The binder covers a surface of a bacterial quercetin dioxygenase-like cupin family protein that consists mostly of loops. It takes in a short run of acidic residues, a neighboring patch of aromatic and aliphatic side chains, and the C-terminal tail.

Target sequence: MPDLATALARTHTHETEKTDWGRLVWMVSGKLGNSTTMTLGRCYIEPGMENPRHYHPNCDEILHVLQGTIDHSFDDETVRMNAGDTISIPQGVFHNARNVGTDVAIFVISFSTPDRQVIGEN

Starting design, an 88-residue minibinder: GESPSDIGLSPEEKKEKMKRLITMGYTANVKYQPQRYPRRLARNAANADELGAEGVAAKNAEALQKFKDALPKAVKNFVINLAKVEAQ

This is the structural model for those sequences.
């Protein structure tokens, strides 16, 4: 990916994935053609909602809260995170986020792979 | 739904890819679990002024039980996920 036009991801090039609990907005990934090593997105969780517990078999994740308050599970523990808080989630660790606030929770999510994979908890 | 990265893969290739991913995730999890126990012990010791000696002992007992529970849970999840892929 050699040139600036490919490297720059303006908002209209983002890929939105709608969910029952909110949405994911993908800004950088292998699929988008603008990274061979990393994935970057934003996650939006509606008030009172949560994403399903899962892990990533092929990467670590960094999650940084931009807005709101979430209860973030990390294996068998849960931590409350506010705007400005960051968590590093190792490969293979079950996790999810539940929005415990009254506004949409927004966080940046990054992954050490161009091709993020997801395995759900049973 | 089908991952975009699965486009062009045969049913057999998708199954093998998923088995490898499940194995990778399980391997990472079981490597991770032993690292948590000593960190919990260190954290509890660091909080001794707040917890007191009995409080530290209680938290360490909890940490041990969590460690004992974690590996069987990881194995169970691994087996269930592999069985789901085999059934596809």
């Amino acid at each position: 990916m050699p040139d600036l036009a490919t490297a720059l991801a303006r908002t209209h090039t983002h890929e939105t994935e709608k969910t029952d609990w909110g949405r994911l907005v993908w800004m950088v990934s292998g699929k988008l053609g603008n990274s061979t090593t990393m994935t970057l997105g934003r996650c939006y969780i509606e008030p009172g909602m949560e994403n399903p517990r899962h892990y990533h078999p092929n990467c670590d994740e960094i999650l940084h809260v931009l807005q709101g308050t979430i209860d973030h599970s990390f294996d068998d523990e849960t931590v409350r995170m506010n705007a400005g808080d960051t968590i590093s989630i190792p490969q293979g660790v079950f996790h999810n986020a539940r929005n415990v606030g009254t506004d949409v929770a927004i966080f940046v999510i990054s992954f050490s792979t161009p091709d993020r994979q997801v395995i759900g908890e049973n | 739904g089908e991952s975009p990265s699965d486009i062009g893969l045969s049913p057999e290739e998708k199954k093998e890819k998923m088995k490898r991913l499940i194995t990778m995730g399980y391997t990472a999890n079981v490597k991770y679990q032993p690292q948590r126990y000593p960190r919990r012990l260190a954290r509890n010791a660091a909080n001794a002024d707040e917890l007191g000696a009995e409080g530290v002992a209680a938290k360490n007992a909890e940490a041990l039980q969590k460690f004992k529970d974690a590996l069987p849970k990881a194995v169970k999840n691994f087996v269930i996920n592999l069985a789901k892929v085999e059934a596809q």

All structures and binding outcomes described here are computed, and none is measured. Each round edits the working design, the best so far. Target residues are identified as such, and all others belong to the binder.

Round 1 changes A to L at position 28, Q to R at 33 and K to H at 73, after which predicted affinity is far lower. In the starting design, A28 rests against target Q91 and Q33 hydrogen-bonds to target D75, both from helix 1, while K73 in helix 2 has no stable partner. The variant cannot be placed reliably on the target, so crowding by the larger helix 1 residues is only a possibility.

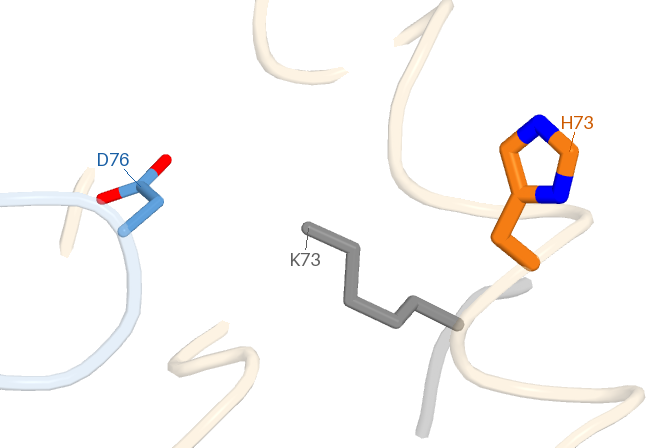
K (gray) to H (orange) at position 73, overlaid on the earlier pose, with target D76 in blue. Each close-up shows one of several predicted models, with close polar atoms joined by dashes; the text goes by what most predictions agree on, which may be fewer bonds.

The round 2 variant, with N to L at position 29 and Y to F at 32, has a much looser predicted grip. Leucine cannot reproduce the side-chain hydrogen bond from N29 to the backbone of target G92. Phenylalanine keeps the ring that lies against target F74 and V93 but lacks the hydroxyl. No dependable binding geometry emerges to separate these effects.

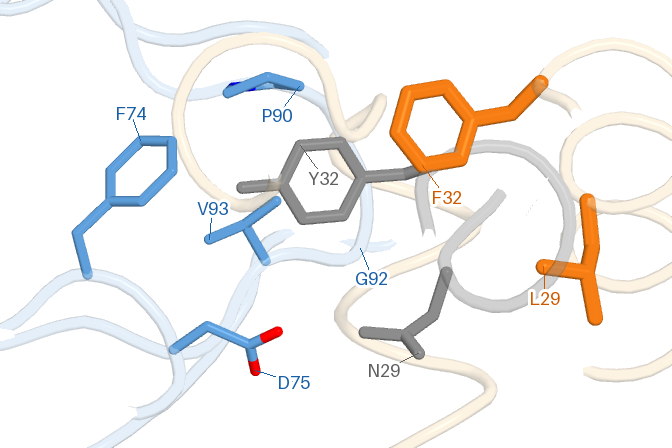
N to L at position 29 and Y to F at 32, overlaid on the earlier pose, with target F74, G92 and V93.

For round 3, G to I at position 25, Q to H at 33 and N to V at 77, the prediction is that binding deteriorates sharply. G25 grazes target Y55, P57 and G92, so a branched side chain may not fit. The contacts of Q33 with target D75 and N77 with target F94 may also suffer, but the variant's placement is uncertain.

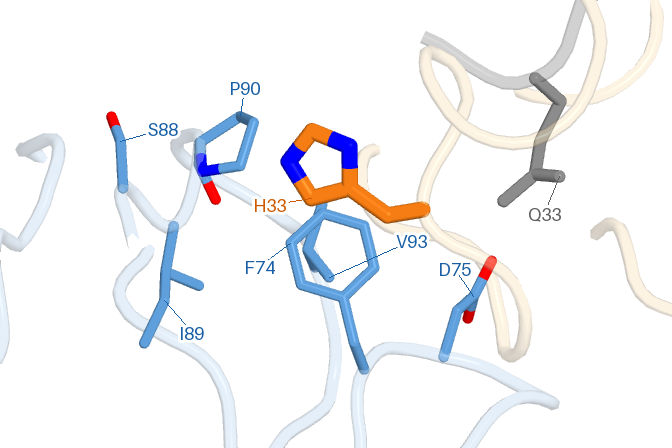
Q to H at position 33, overlaid on the earlier pose, with target F74, D75 and P90.

When round 4 introduces P to Y at position 4, R to Y at 36 and N to H at 77, predicted affinity falls steeply. P4, in the N-terminal loop, ordinarily touches target K31, and R36 forms salt bridges with target D75, D76 and E77. Losing that positive charge is a plausible cause, although no reliable complex confirms it.

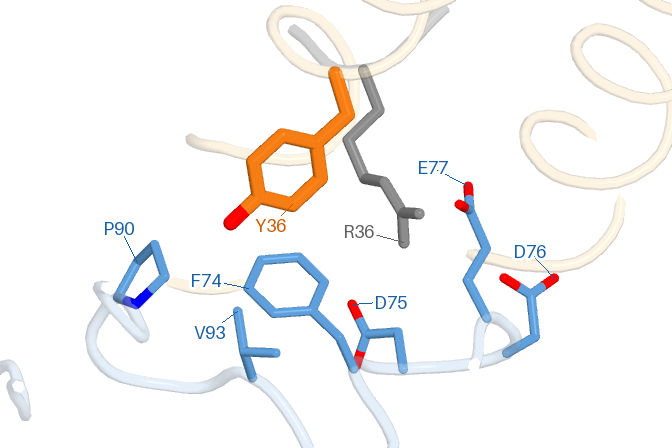
R to Y at position 36, with target D75, D76 and E77.

After the round 5 edits, L to A at position 21 and A to E at 28, the binder shows a large predicted loss in affinity. It has no well-defined position on the target. Alanine is probably too short to replace leucine against target P57 and Q117, while glutamate brings bulk and charge beside target Q91.

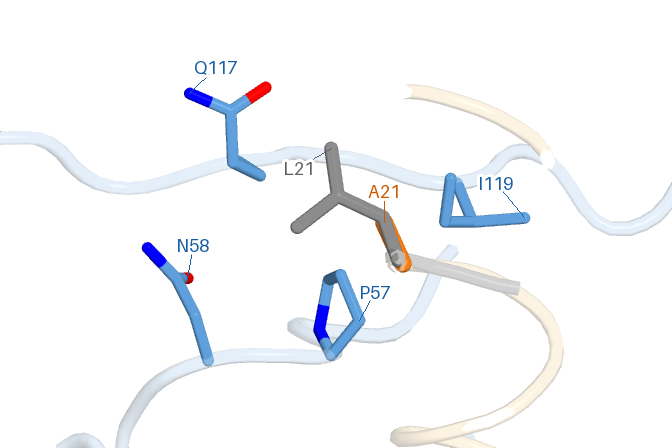
L to A at position 21, with target P57 and Q117.

With L to V at position 21 and N to I at 77, the round 6 variant's modelled grip is far looser. Its placement is again unclear. Valine shortens the reach toward target P57, and isoleucine puts a branched, nonpolar group beside target F94, so either could be responsible.

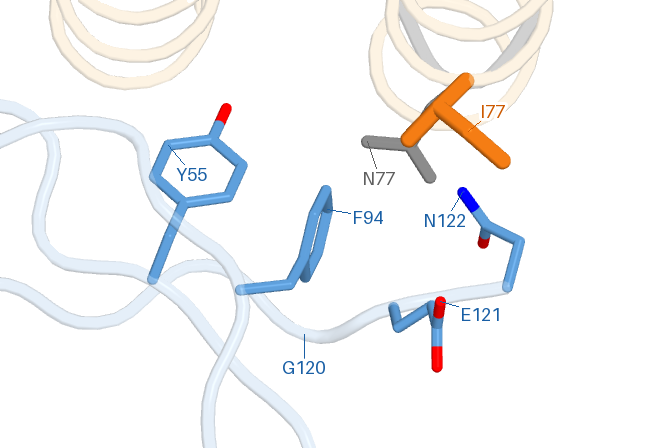
N to I at position 77, overlaid on the earlier pose, with target Y55, F94 and E121.

The result for round 7, K to R at position 73 and N to Q at 81, is that predicted binding improves. R73 forms a salt bridge with target D76 that lysine did not sustain. The longer Q81 stays against target I119 and shifts its hydrogen bond from target N122 to the backbone of target G120. S3 gains a bond to target Q117, while I80 and K84 release target N122. Both edits enter the working design.

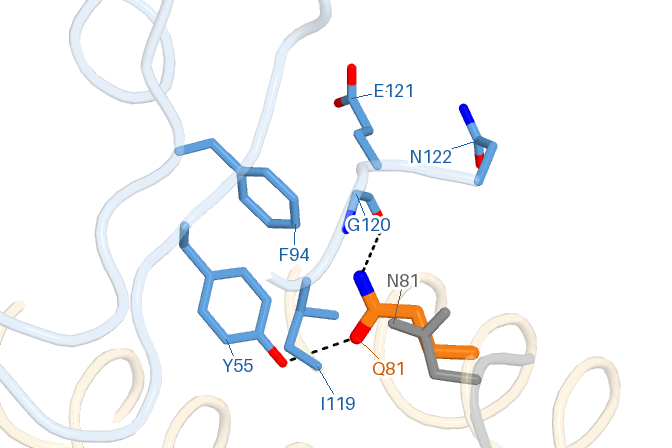
N to Q at position 81, with target I119, G120 and N122.

When round 8 introduces Y to F at position 32 and N to H at 77, predicted affinity falls. The ring at 32 keeps target P90 but loses target F74 and V93, and R36 loses its salt bridge to target D76. These losses appear to outweigh new contacts, including H77 against target E121.

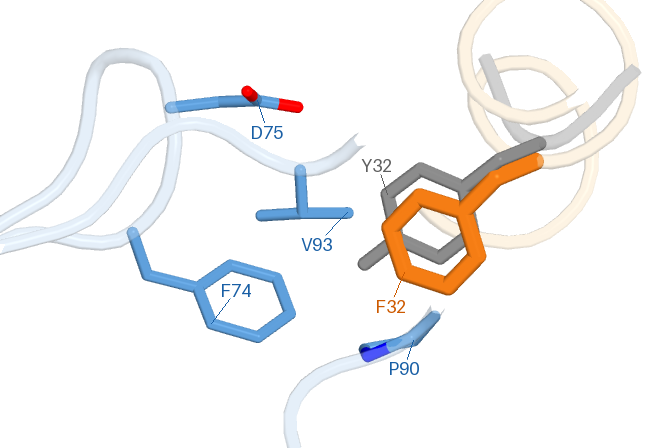
Y to F at position 32, with target F74, P90 and V93.

After round 9 changes P to K at position 34, E to A at 54 and I to T at 80, the binder shows a large predicted gain in affinity. None of these positions steadily touches the target before or after, so their contacts do not explain it. Removing a proline may regularize helix 1 amid its interface residues. Elsewhere, M24 regains contact with target P57, and N77 bonds to the backbone of target G120. All three edits are kept.

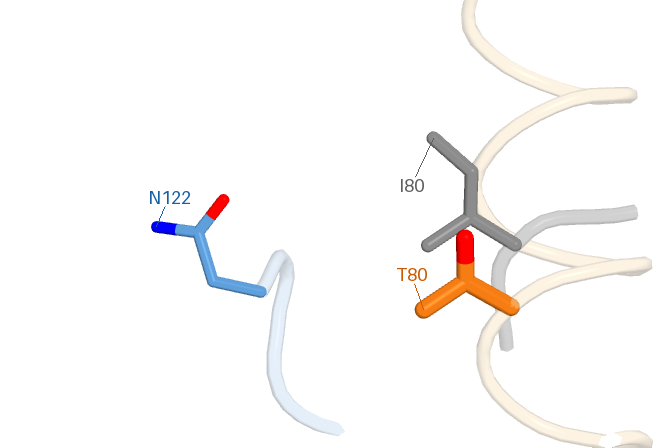
I to T at position 80, with target N122.

The round 10 variant, with S to T at position 3, A to L at 28 and N to H at 77, has a far looser predicted grip. T3 loses serine's hydrogen bond to target D115, although H77 adds packing against target Y55 and E121. L28 still meets target Q91, but M24 leaves target P57 and N58, suggesting that leucine displaces the helix.

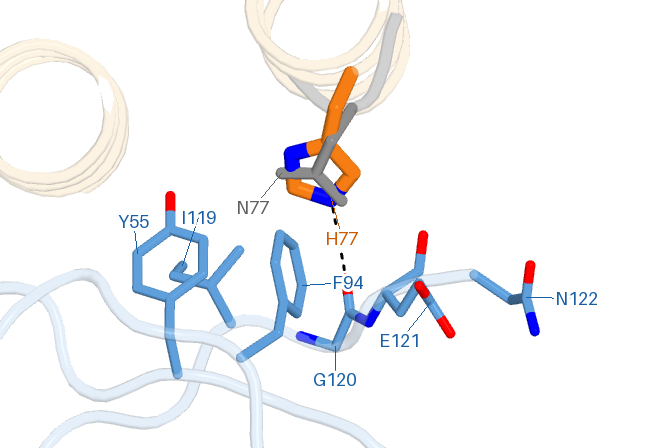
N to H at position 77, with target Y55, F94 and E121.

For round 11, M to N at position 24, Q to K at 33 and K to T at 84, modelled binding deteriorates. The shorter, polar N24 gives up methionine's packing on target P57 and N58, and T84 loses the bond to the backbone of target N122. A new salt bridge from K33 to target D75 apparently does not compensate.

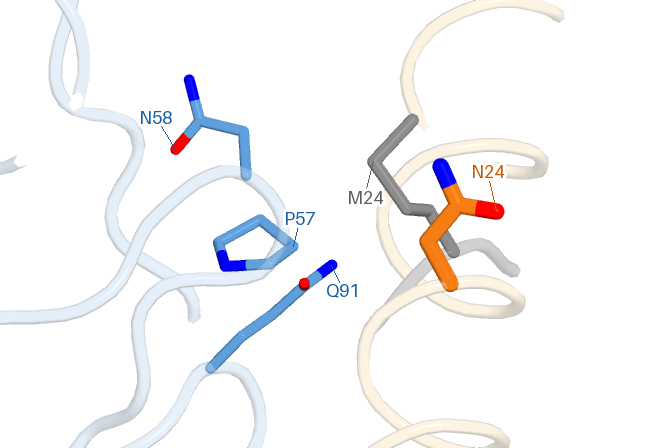
M to N at position 24, with target P57, N58 and Q91.

When round 12 introduces Y to F at position 32, P to V at 72 and N to H at 77, predicted affinity rises. F32 keeps target F74, D75 and V93 and adds target P90. H77 retains backbone hydrogen bonds to target G120 and E121 while its ring lies against target Y55, F94 and E121. Because this pair lost in round 8, its value seems to depend on the round 9 edits or on V72, which makes no steady contact but removes a helix 2 proline. All three edits are carried forward.

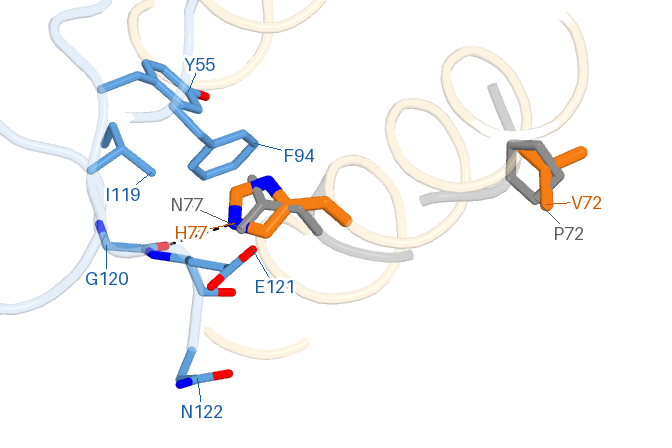
N to H at position 77 and P to V at 72, with target Y55, F94, G120 and E121.

After round 13 changes M to E at position 24, R to K at 40 and A to E at 45, predicted affinity roughly matches that of the working design, which is retained. E24 keeps target P57 and hydrogen-bonds to target Q91, while position 45 stays out of contact. K40 loses arginine's salt bridges to target D76 and E77, which may be dispensable or offset by the new bond.

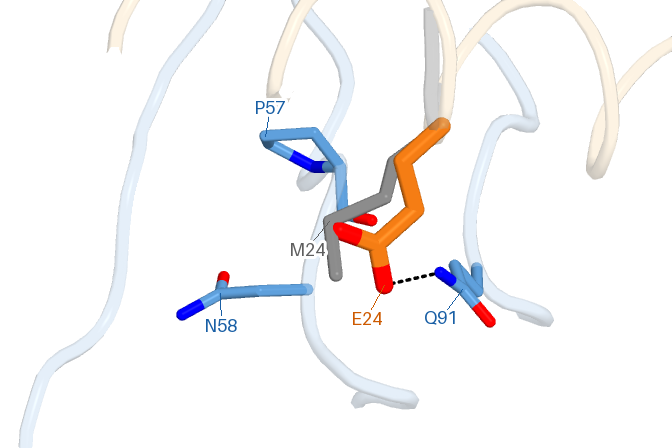
M to E at position 24, with target P57, N58 and Q91.

With K to L at position 17, A to Y at 28 and H to K at 77, the round 14 variant's predicted grip is looser. K77 loses target Y55 and the backbone bonds to the target's tail, a likely cost. Y28 still meets target Q91. L17 gives up a glancing contact with target D115 and Q117, and the binder's N-terminal loop also loses contacts.

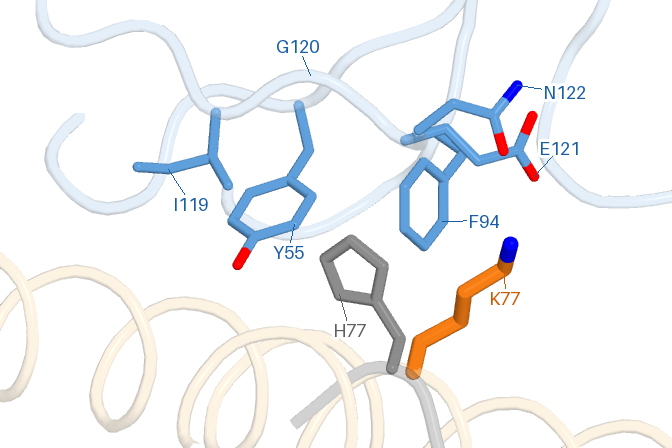
H to K at position 77, with target Y55, F94, G120 and E121.

For round 15, P to A at position 4, E to Q at 13 and A to E at 54, predicted binding holds about steady, and the edits are not kept. Alanine preserves the contact with target K31, and the other positions lie outside the interface. That E54 returns without evident cost suggests its replacement mattered little in round 9.

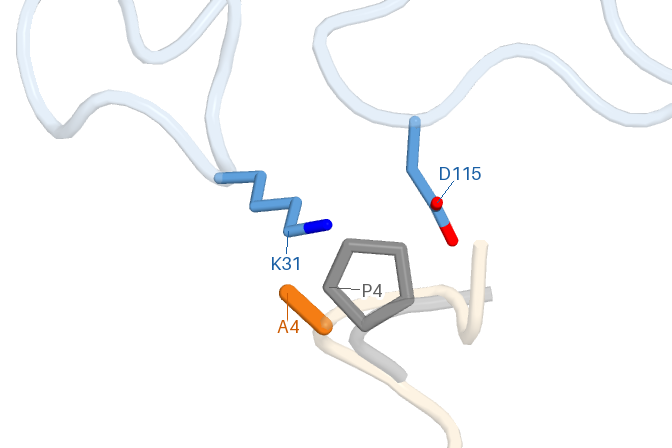
P to A at position 4, with target K31 and D115.

When round 16 introduces F to V at position 32 and R to V at 40, predicted affinity falls sharply. V32 reaches only target V93, and V40 cannot pair with target D76 or E77. Since round 13 tolerated losing those salt bridges, the missing ring is the likelier cause.

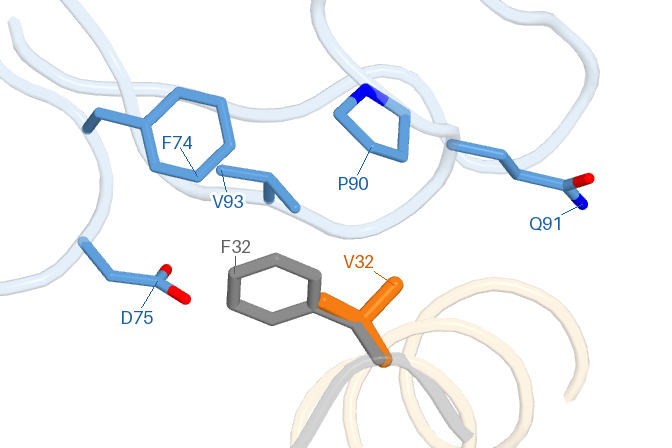
F to V at position 32, with target F74, D75, P90 and V93.

The best design is that of round 12, which also carries the edits of rounds 7 and 9. It is predicted to bind far better than the starting design, through a confidently modelled interface.

Final sequence: GESPSDIGLSPEEKKEKMKRLITMGYTANVKFQKQRYPRRLARNAANADELGAAGVAAKNAEALQKFKDALVRAVKHFVTQLAKVEAQ

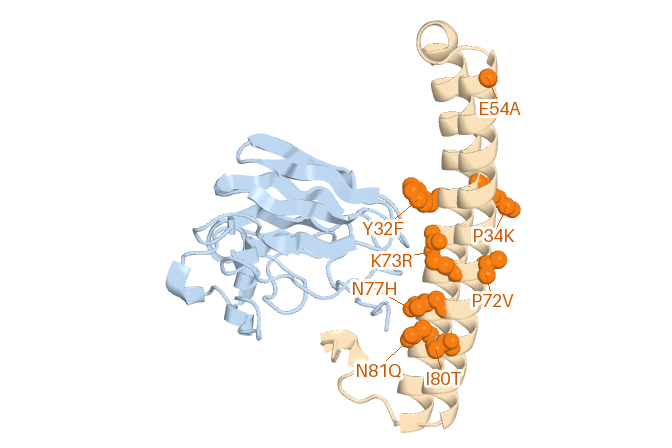
The final complex, with the target pale blue, the binder pale orange and side chains that differ from the start as orange spheres.

Because every round combines edits, preferences at single positions are inferences. Along helix 1, the predictions favor leucine at 21 and a long side chain at 24 against target P57, small residues at 25 and 28, and asparagine at 29 for the backbone of target G92. They favor an aromatic ring at 32 over target F74, P90 and V93. The target's acidic D75 to E77 stretch is best met by glutamine at 33 and arginines at 36 and 73, with R40 apparently less critical.

Along helix 2, they favor H77, Q81 and K84 against the target's tail, with histidine succeeding only in a design lacking the prolines at 34 and 72. Serines at 3 and 5 add hydrogen bonds to target D115. The predictions disfavor shortening L21, adding bulk at 25 or 28, and removing the ring at 32 or the charge at 36.